Nanobody design against a putative bacterial pterin-4-alpha-carbinolamine dehydratase

Target sequence: MTTELLSDEQIATALQDLPDWTRSGDEISRTVQAESFPAAIALVDRVAEAAERAGHHPDIDIRWRTVTFTLSTHSAGGLTGRDIDLARQIDELAR

Starting nanobody, numbered sequentially along the chain: QVQLQESGGGLVQAGGSLRLSCAASEHADSIKLMGWFRQAPGKEREFVAAIFWSGGDTYYADSVKGRFTISRDNAKRTQYLQMSSLKPEDTAVYYCAALIRHRGGGSSYSALYWGQGTQVTVSS

Predicted starting complex, target first:
């Protein structure tokens, strides 16, 4: 199933509801500082499960208890609704 | 596709030692970290230890600090958990975990993989 690229206006509108996410070119990212390293790993574990269910995966960088999630749909050449949907799920899991 | 092969579990007396191993398949091109989680019957899965692949930094749950040592052999894509001064409370199924970054065509993503688990039983 093909997912269409979002326009710059669509992305800006979506990010109004995702204040912890930052756009850089064709990517969006969020950095989360967990209370502890085990909490950081637990967050990564929950996000990985959501990504598998969605069939769409972030790039994940973890430095001690600081976790950065980066989303893009490289096959489409930018950002799609799949990136926005997974960003929302990550926000729910990170609260 | 990535597979994790655990070994080294078994039955040991309290105060004894065991060494767990976990090897990632050759498709694991860019391991970010590997580690161990454990789950005792009726309890939630809990973190035990992790090792970051590039720098070799290690982290341990408080309950195992000073008793367990995690290490890696980059060439074999293998991590090891040396378990010493084992207690009955350490009895659990131990799961290997690996966070692996996949790259291709100018893109990347990360996936978390789990092994099948290996039983560790510590008798009093």
């Amino acid at each position: 199933m093909t997912t269409e690229l979002l326009s710059d206006e669509q992305i800006a509108t979506a990010l109004q509801d995702l204040p912890d996410w930052t756009r850089s070119g064709d990517e969006i990212s969020r950095t989360v500082q967990a209370e502890s390293f085990p909490a950081a790993i637990a967050l990564v574990d929950r996000v990985a499960e959501a990504a598998e269910r969605a069939g769409h995966h972030p790039d994940i960088d973890i430095r001690w208890r600081t976790v950065t999630f980066t989303l893009s749909t490289h096959s489409a050449g930018g950002l799609t609704g799949r990136d926005i949907d997974l960003a929302r799920q990550i926000d729910e899991l990170a609260r | 596709q990535v597979q994790l092969q655990e070994s080294g579990g078994g039955l040991v007396q309290a105060g004894g030692s065991l060494r767990l191993s976990c090897a990632a398949s050759e498709h694991a091109d860019s391991i970010k970290l590997m580690g161990w989680f454990r789950q005792a019957p009726g309890k939630e899965r809990e973190f035990v230890a992790a090792i970051f692949w590039s720098g070799g930094d290690t982290y341990y749950a408080d309950s195992v600090k000073g008793r367990f040592t995690i290490s890696r052999d980059n060439a074999k894509r293998t991590q090891y958990l040396q378990m010493s001064s084992l207690k009955p409370e350490d009895t659990a199924v131990y799961y290997c975990a690996a966070l692996i970054r996949h790259r291709g065509g100018g893109s990347s993503y990360s996936a978390l993989y789990w092994g099948q688990g290996t039983q560790v039983t510590v008798s009093s």

All structures here were computed, and every gain, loss or tie in binding is a prediction, not a measurement.

Round 1. The nanobody received tyrosine in place of Phe52 and phenylalanine in place of both Tyr109 and Ser110. Phe52 had rested against target Phe37 and Ile62, and Tyr109 against target His57, while Ser110 had hydrogen-bonded along target Pro58, Asp59 and Ile60. Once these mutations were introduced, predicted binding became far weaker. No reliable pose emerged. A ring may not have fitted the serine's close quarters, though no mutation was isolated.

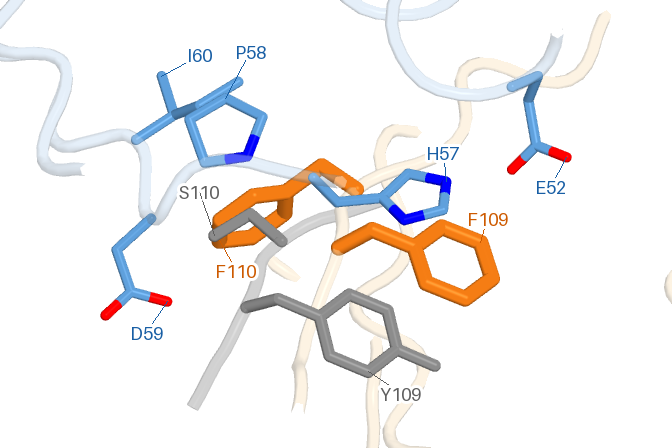
Phenylalanines at 109 and 110 near target His57 to Ile60, with old side chains gray, new ones orange and target residues blue. These views use one predicted model apiece and draw its polar contacts as dashes; the text counts only contacts that most of the models share.

Round 2. Histidine went in place of Lys32, a CDR1 residue salt-bridged to target Asp61. With this mutation, the nanobody was predicted to bind better, and it became the incumbent. His32 lay against target Ile62 and hydrogen-bonded to its backbone, while binder Arg101 took over Asp61. The design had apparently gained a close contact without leaving the acid unpaired.

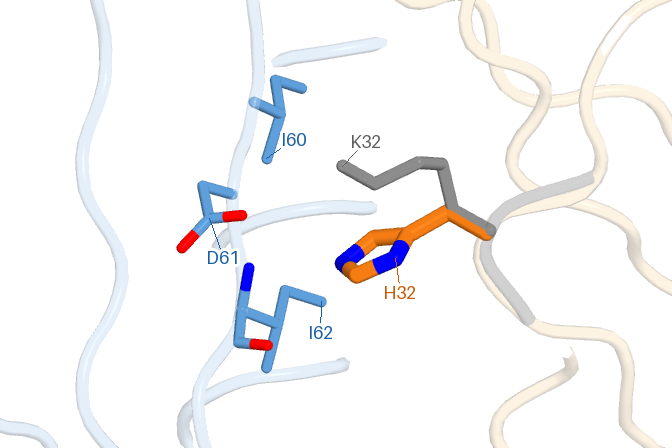
Histidine in place of Lys32, beside target Ile60, Asp61 and Ile62.

Round 3. Proline went in place of Leu33, arginine in place of Ser107 and glutamate in place of Ser108. The old residues had met target Ile62, His74 and Asp59, respectively. The changes seemed to hurt predicted binding badly, leaving no credible complex. Glutamate may have been repelled by Asp59, or proline may have distorted CDR1.

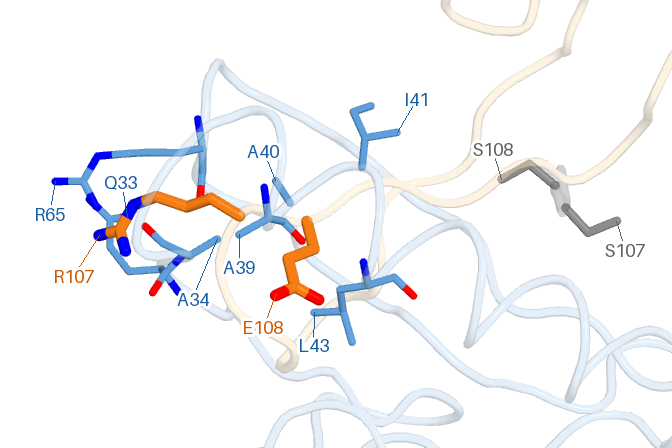
Arg107 and Glu108 overlaid on the earlier pose, with target residues including Gln33, Ile41 and Arg65.

Round 4. CDR3 took valine in place of Ile100, leucine in place of Arg103 and glycine in place of Ser108. Only the serine had a steady contact, a hydrogen bond to target Asp59. So altered, the nanobody was neither a tighter nor a weaker binder in the model, and the incumbent stayed. Gly108 merely grazed target Asp59 and His74, suggesting that the serine's bond was dispensable.

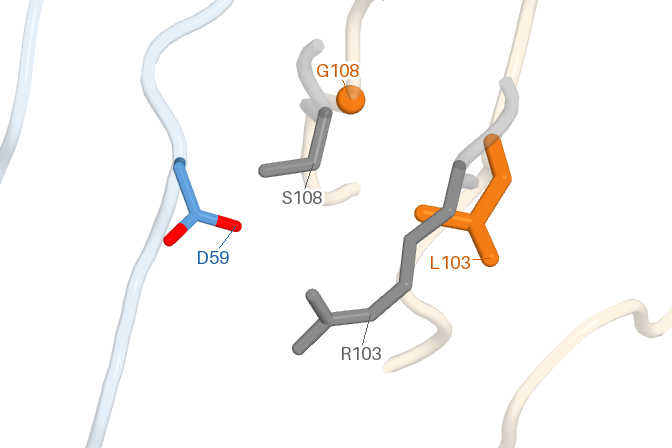
Glycine in place of Ser108 and leucine in place of Arg103, with target Asp59.

Round 5. Phenylalanine went in place of Tyr59, aspartate in place of Leu99 and tyrosine in place of Arg101. Tyr59 had covered target Phe37, Pro38 and Trp64; Leu99 had nestled among target Val44, Ile60 and Ile62; and Arg101 had bridged target Asp59 and Asp61. This variant was expected to bind far worse and could not be placed reliably. Burying an acid in a hydrophobic patch while removing the aspartates' partner probably cost too much.

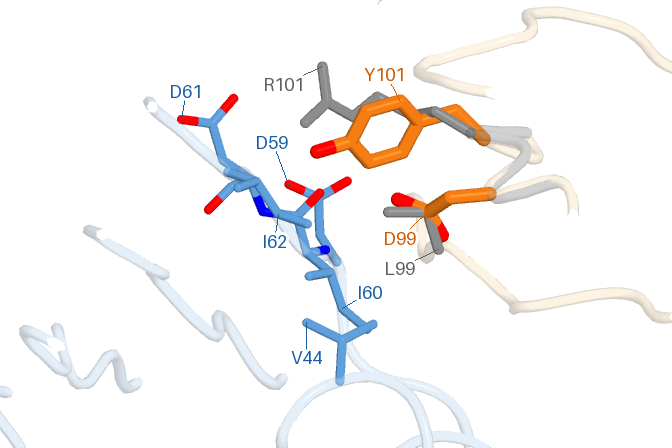
Tyr101 and Asp99 overlaid on the earlier pose, near target Val44 and Asp59 to Ile62.

Round 6. Phenylalanine again went in place of Tyr59, now with glycine in place of both Leu99 and Ser110, whose contacts met at target Ile60. These changes appeared very damaging to predicted binding, and no trustworthy pose resulted. The glycines plausibly emptied the hydrophobic contact and loosened CDR3 together.

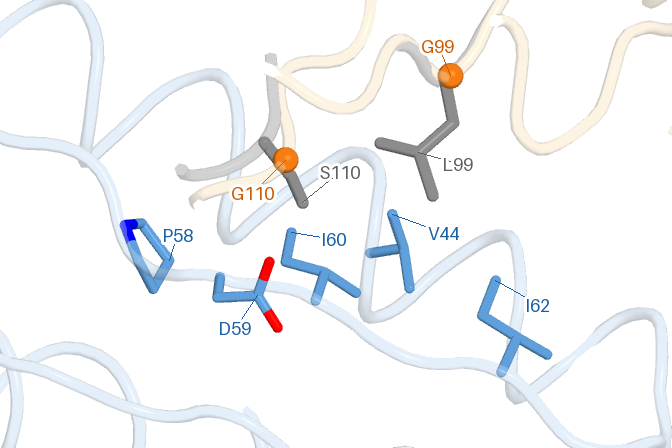
Gly99 and Gly110 overlaid on the earlier pose, near target Val44, Pro58, Ile60 and Ile62.

Round 7. Histidine went in place of Tyr59, on the target's aromatic patch, and leucine in place of the unengaged Arg103. Once both were in, predicted affinity was about the same, and the incumbent stood. His59 kept only target Trp64, while binder Leu33 reached target Phe37. The tyrosine's broader coverage apparently added little.

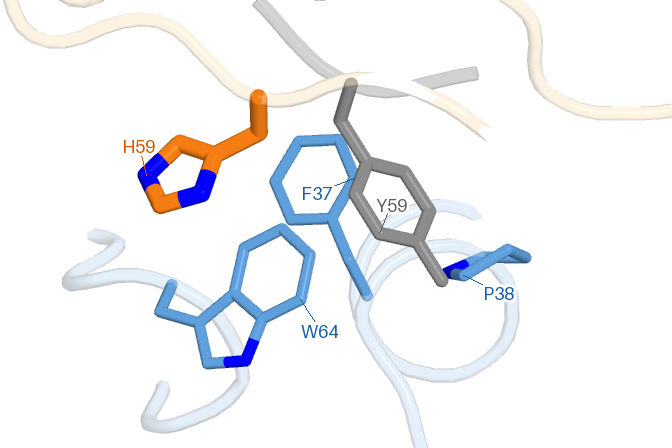
Histidine in place of Tyr59, with target Phe37, Pro38 and Trp64.

Round 8. Lysine returned in place of His32, which had held target Ile62, and serine went in place of Arg103, which had no steady partner. With these mutations, the nanobody was predicted to bind worse. Neither new residue found a lasting contact, and binder Arg101 lost target Asp61. This mirrored round 2, making the loss of histidine the likely cause.

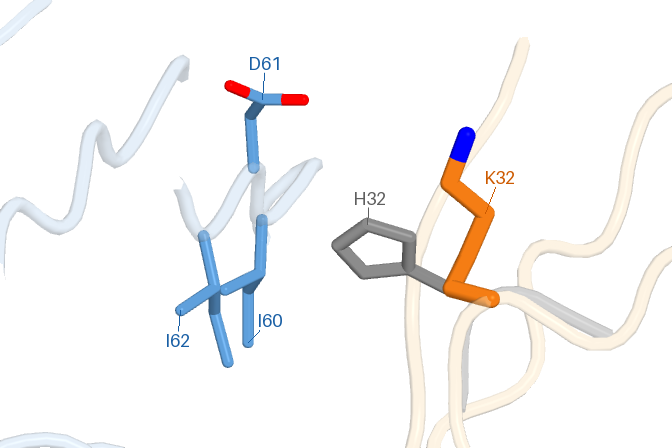
Lysine in place of His32, beside target Ile60, Asp61 and Ile62.

Round 9. Glycine went in place of both Tyr59 and Ser108, and arginine in place of Tyr109. The old residues had engaged the target's aromatic patch, Asp59 and His57, respectively. The changes seemed to help predicted binding greatly, and all three entered the incumbent. The new residues only brushed the target, but binder Phe47 gained target Ile41, Phe52 gained target Trp64, and Ser107 traded contact with target His74 for a hydrogen bond to Glu27. Shedding bulk may have let these neighbors settle, though the credit could not be divided.

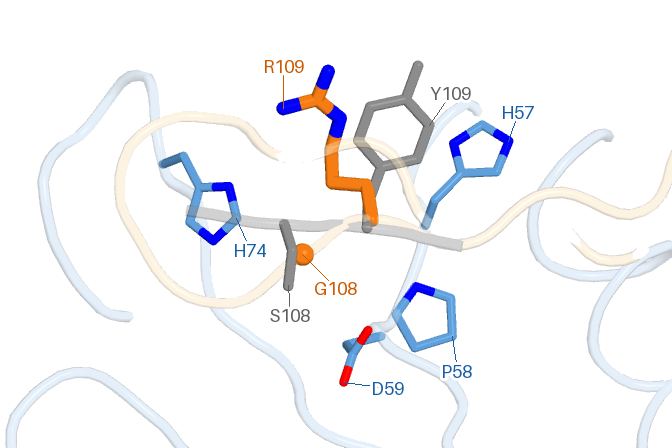
Arginine in place of Tyr109 and glycine in place of Ser108, near target His57, Pro58, Asp59 and His74.

Round 10. The sole mutation was glycine in place of Ser110, which had hydrogen-bonded to the side chain of target Asp59 and the backbones of Pro58 and Ile60. Once it was introduced, the nanobody became a weaker binder in the model. The pose shifted, Gly110 bonded through its backbone to target His57, and binder Phe52 lost target Phe37. The serine had probably kept the loop in register.

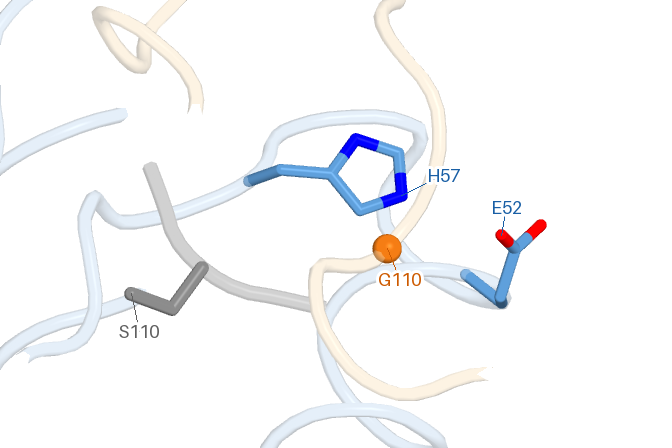
Glycine in place of Ser110 near target Glu52 and His57, with the old binder overlaid on the new pose.

Round 11. Aspartate went in place of Gly59, glutamine in place of Arg101 and tyrosine in place of Gly104. Gly59 had skimmed target Phe37 and Trp64, Arg101 had paired with target Asp59 and Asp61, and Gly104 had no steady contact. The variant was expected to bind far worse, and it found no convincing pose. Neutral glutamine could not form those salt bridges, a likely contributor.

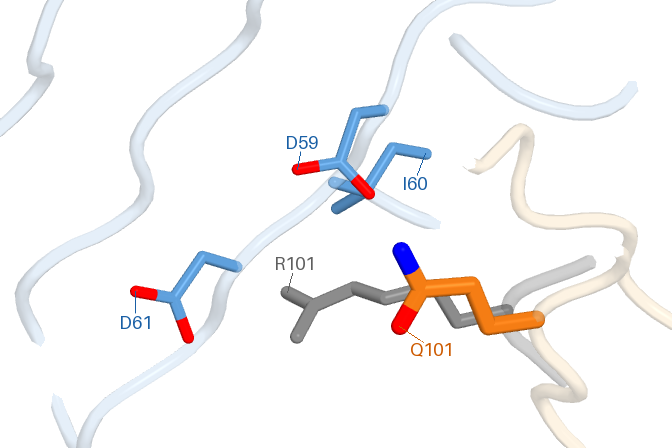
Gln101 overlaid on the earlier pose, beside target Asp59, Ile60 and Asp61.

Round 12. Valine went in place of Ser107, which had bonded to target Glu27 and His74, and phenylalanine in place of Arg109, which had hovered near target His57. The pair seemed to help predicted binding and was carried forward. Val107 kept the backbone bond to His74 and fitted against target Glu27, Thr70 and Ser72, while Phe109 leaned on His57. Better packing presumably outweighed a new like-charge approach between binder Arg101 and target Arg63.

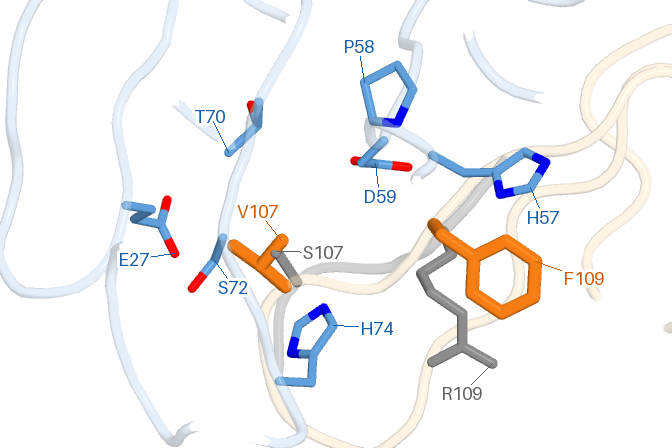
Valine in place of Ser107 and phenylalanine in place of Arg109, near target Glu27, His57, Thr70, Ser72 and His74.

Round 13. Lysine went in place of Asp57, which had lain against target Trp64, and tyrosine in place of both Arg101 and Phe109, the partners of the target's aspartate pair and His57. With these in, predicted binding became far weaker, without a dependable pose. Earlier designs had accommodated Tyr109, so suspicion fell on the lost arginine or the charge reversal.

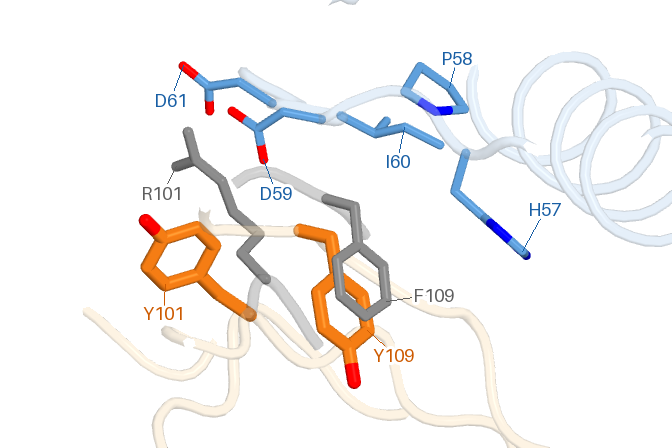
Tyr101 and Tyr109 overlaid on the earlier pose, along target His57 to Asp61.

Round 14. Phenylalanine went in place of Arg103, at the fringe of target Asp59, and isoleucine in place of Ser110, bonded along target Pro58 to Ile60. This nanobody was predicted to bind far worse, and its placement was uncertain. Position 103 had tolerated leucine, so the likelier problem was a branched, nonpolar side chain in the serine's tight polar site.

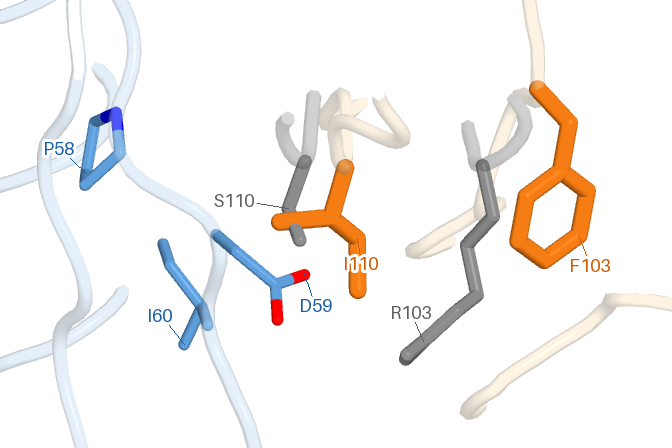
Ile110 and Phe103 overlaid on the earlier pose, near target Pro58, Asp59 and Ile60.

Round 15. Arginine went in place of His32, and valine in place of both Phe52 and Arg101. Together the old residues had held target Phe37, Asp59 to Ile62, and Trp64. The changes appeared to hurt predicted binding severely, and no clear pose remained. Disturbing polar and hydrophobic anchors at once was probably too much.

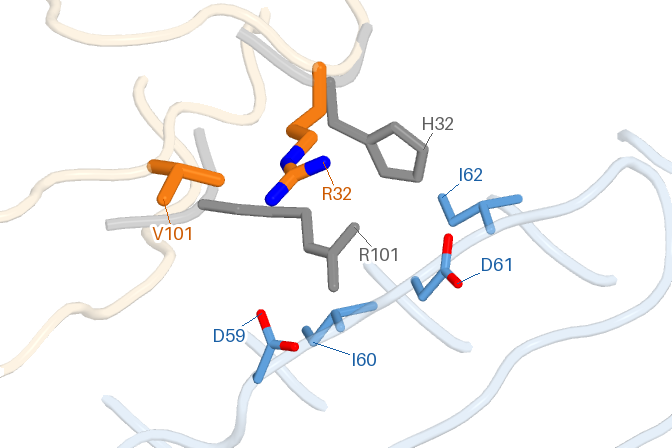
Arg32 and Val101 overlaid on the earlier pose, beside target Asp59 to Ile62.

Round 16. Glutamate went in place of Asp57 and leucine in place of Phe109, the neighbors of target Trp64 and His57, respectively. Once they were introduced, the modelled binding became weaker. Both contacts survived, and Glu57 even added a hydrogen bond to Trp64, but binder Leu33 and Leu99 lost target Ile62. That loosening may have mattered, though its origin was unclear.

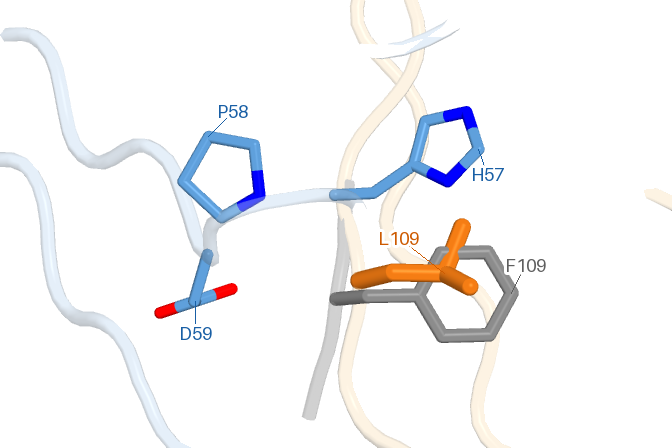
Leucine in place of Phe109, near target His57, Pro58 and Asp59.

Round 17. Tryptophan went in place of Gly59 and glutamine in place of Arg103, which had lightly touched target Trp64 and Phe37, and target Asp59, respectively. The variant was expected to bind far worse. Trp59 spread over target Phe37, Pro38 and Trp64, but binder His32 lost target Asp61 and Leu33 lost target Ile62. The large ring may have propped the surfaces apart, although the glutamine's share was unknown.

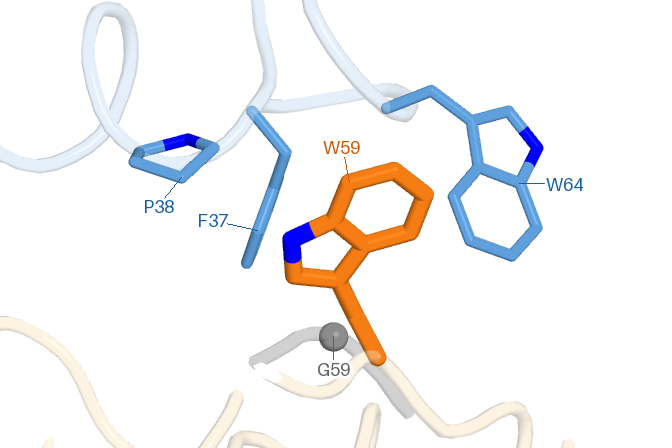
Tryptophan in place of Gly59, with target Phe37, Pro38 and Trp64.

Round 18. Arginine went in place of both Ser54 and Gly108, and serine in place of Val107. Ser54 had no steady partner, Gly108 had grazed target Asp59, and Val107 had touched target Glu27, Thr70, Ser72 and His74. The changes seemed to help predicted binding and gave a new incumbent. Arg54 stayed unengaged and Ser107 rested on His74, while Arg108 formed salt bridges to Glu27 and Asp59. That charge pairing was the likeliest gain, though it was not tested alone.

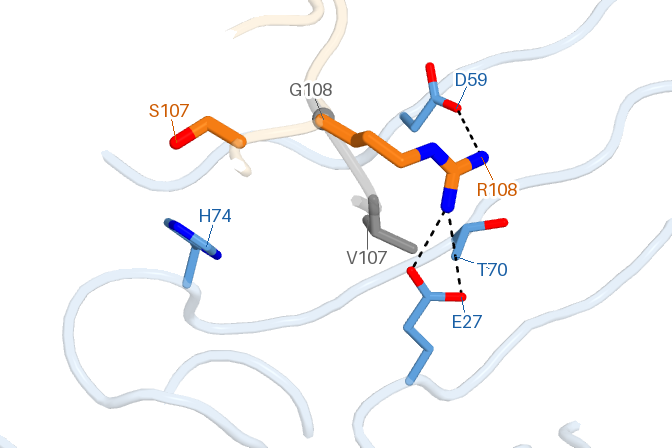
Serine in place of Val107 and arginine in place of Gly108 near target Glu27, Asp59, Thr70 and His74, with the old binder overlaid on the new pose.

That incumbent was the best design overall, differing from the start by His32, Arg54, Gly59, Arg108 and Phe109. It had a confidently modelled interface and was predicted to bind far better than the starting nanobody.

Final sequence: QVQLQESGGGLVQAGGSLRLSCAASEHADSIHLMGWFRQAPGKEREFVAAIFWRGGDTGYADSVKGRFTISRDNAKRTQYLQMSSLKPEDTAVYYCAALIRHRGGGSRFSALYWGQGTQVTVSS

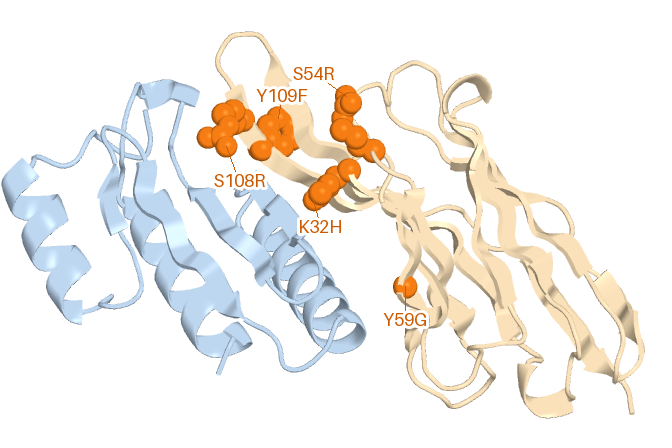
The final complex, with the target pale blue, the binder pale orange and side chains that differ from the start as orange spheres.

The predictions favored a binder that met the target's acids with positive charge: Arg101 across Asp59 and Asp61, Arg108 between Glu27 and Asp59, and framework Arg45 at Asp45. They also favored compact hydrogen-bonding residues along the target's exposed backbone, with Ser110 at Pro58 to Ile60 and His32 at Ile62. These two had the firmest support, each having been tested by a single mutation.

Hydrophobic side chains carried the rest. Binder Phe37, Phe47 and Phe52 covered the target's Phe37, Pro38, Ile41 and Trp64 between them, Leu99 sat among target Val44, Ile60 and Ile62, and Phe109 met target His57. The best designs had glycine at binder position 59. The predictions argued against lysine at 32 and glycine at 110 and, on evidence from combined mutations only, against losing Arg101 or Leu99, putting bulk at 110 or tryptophan at 59, and bringing an acid to 108.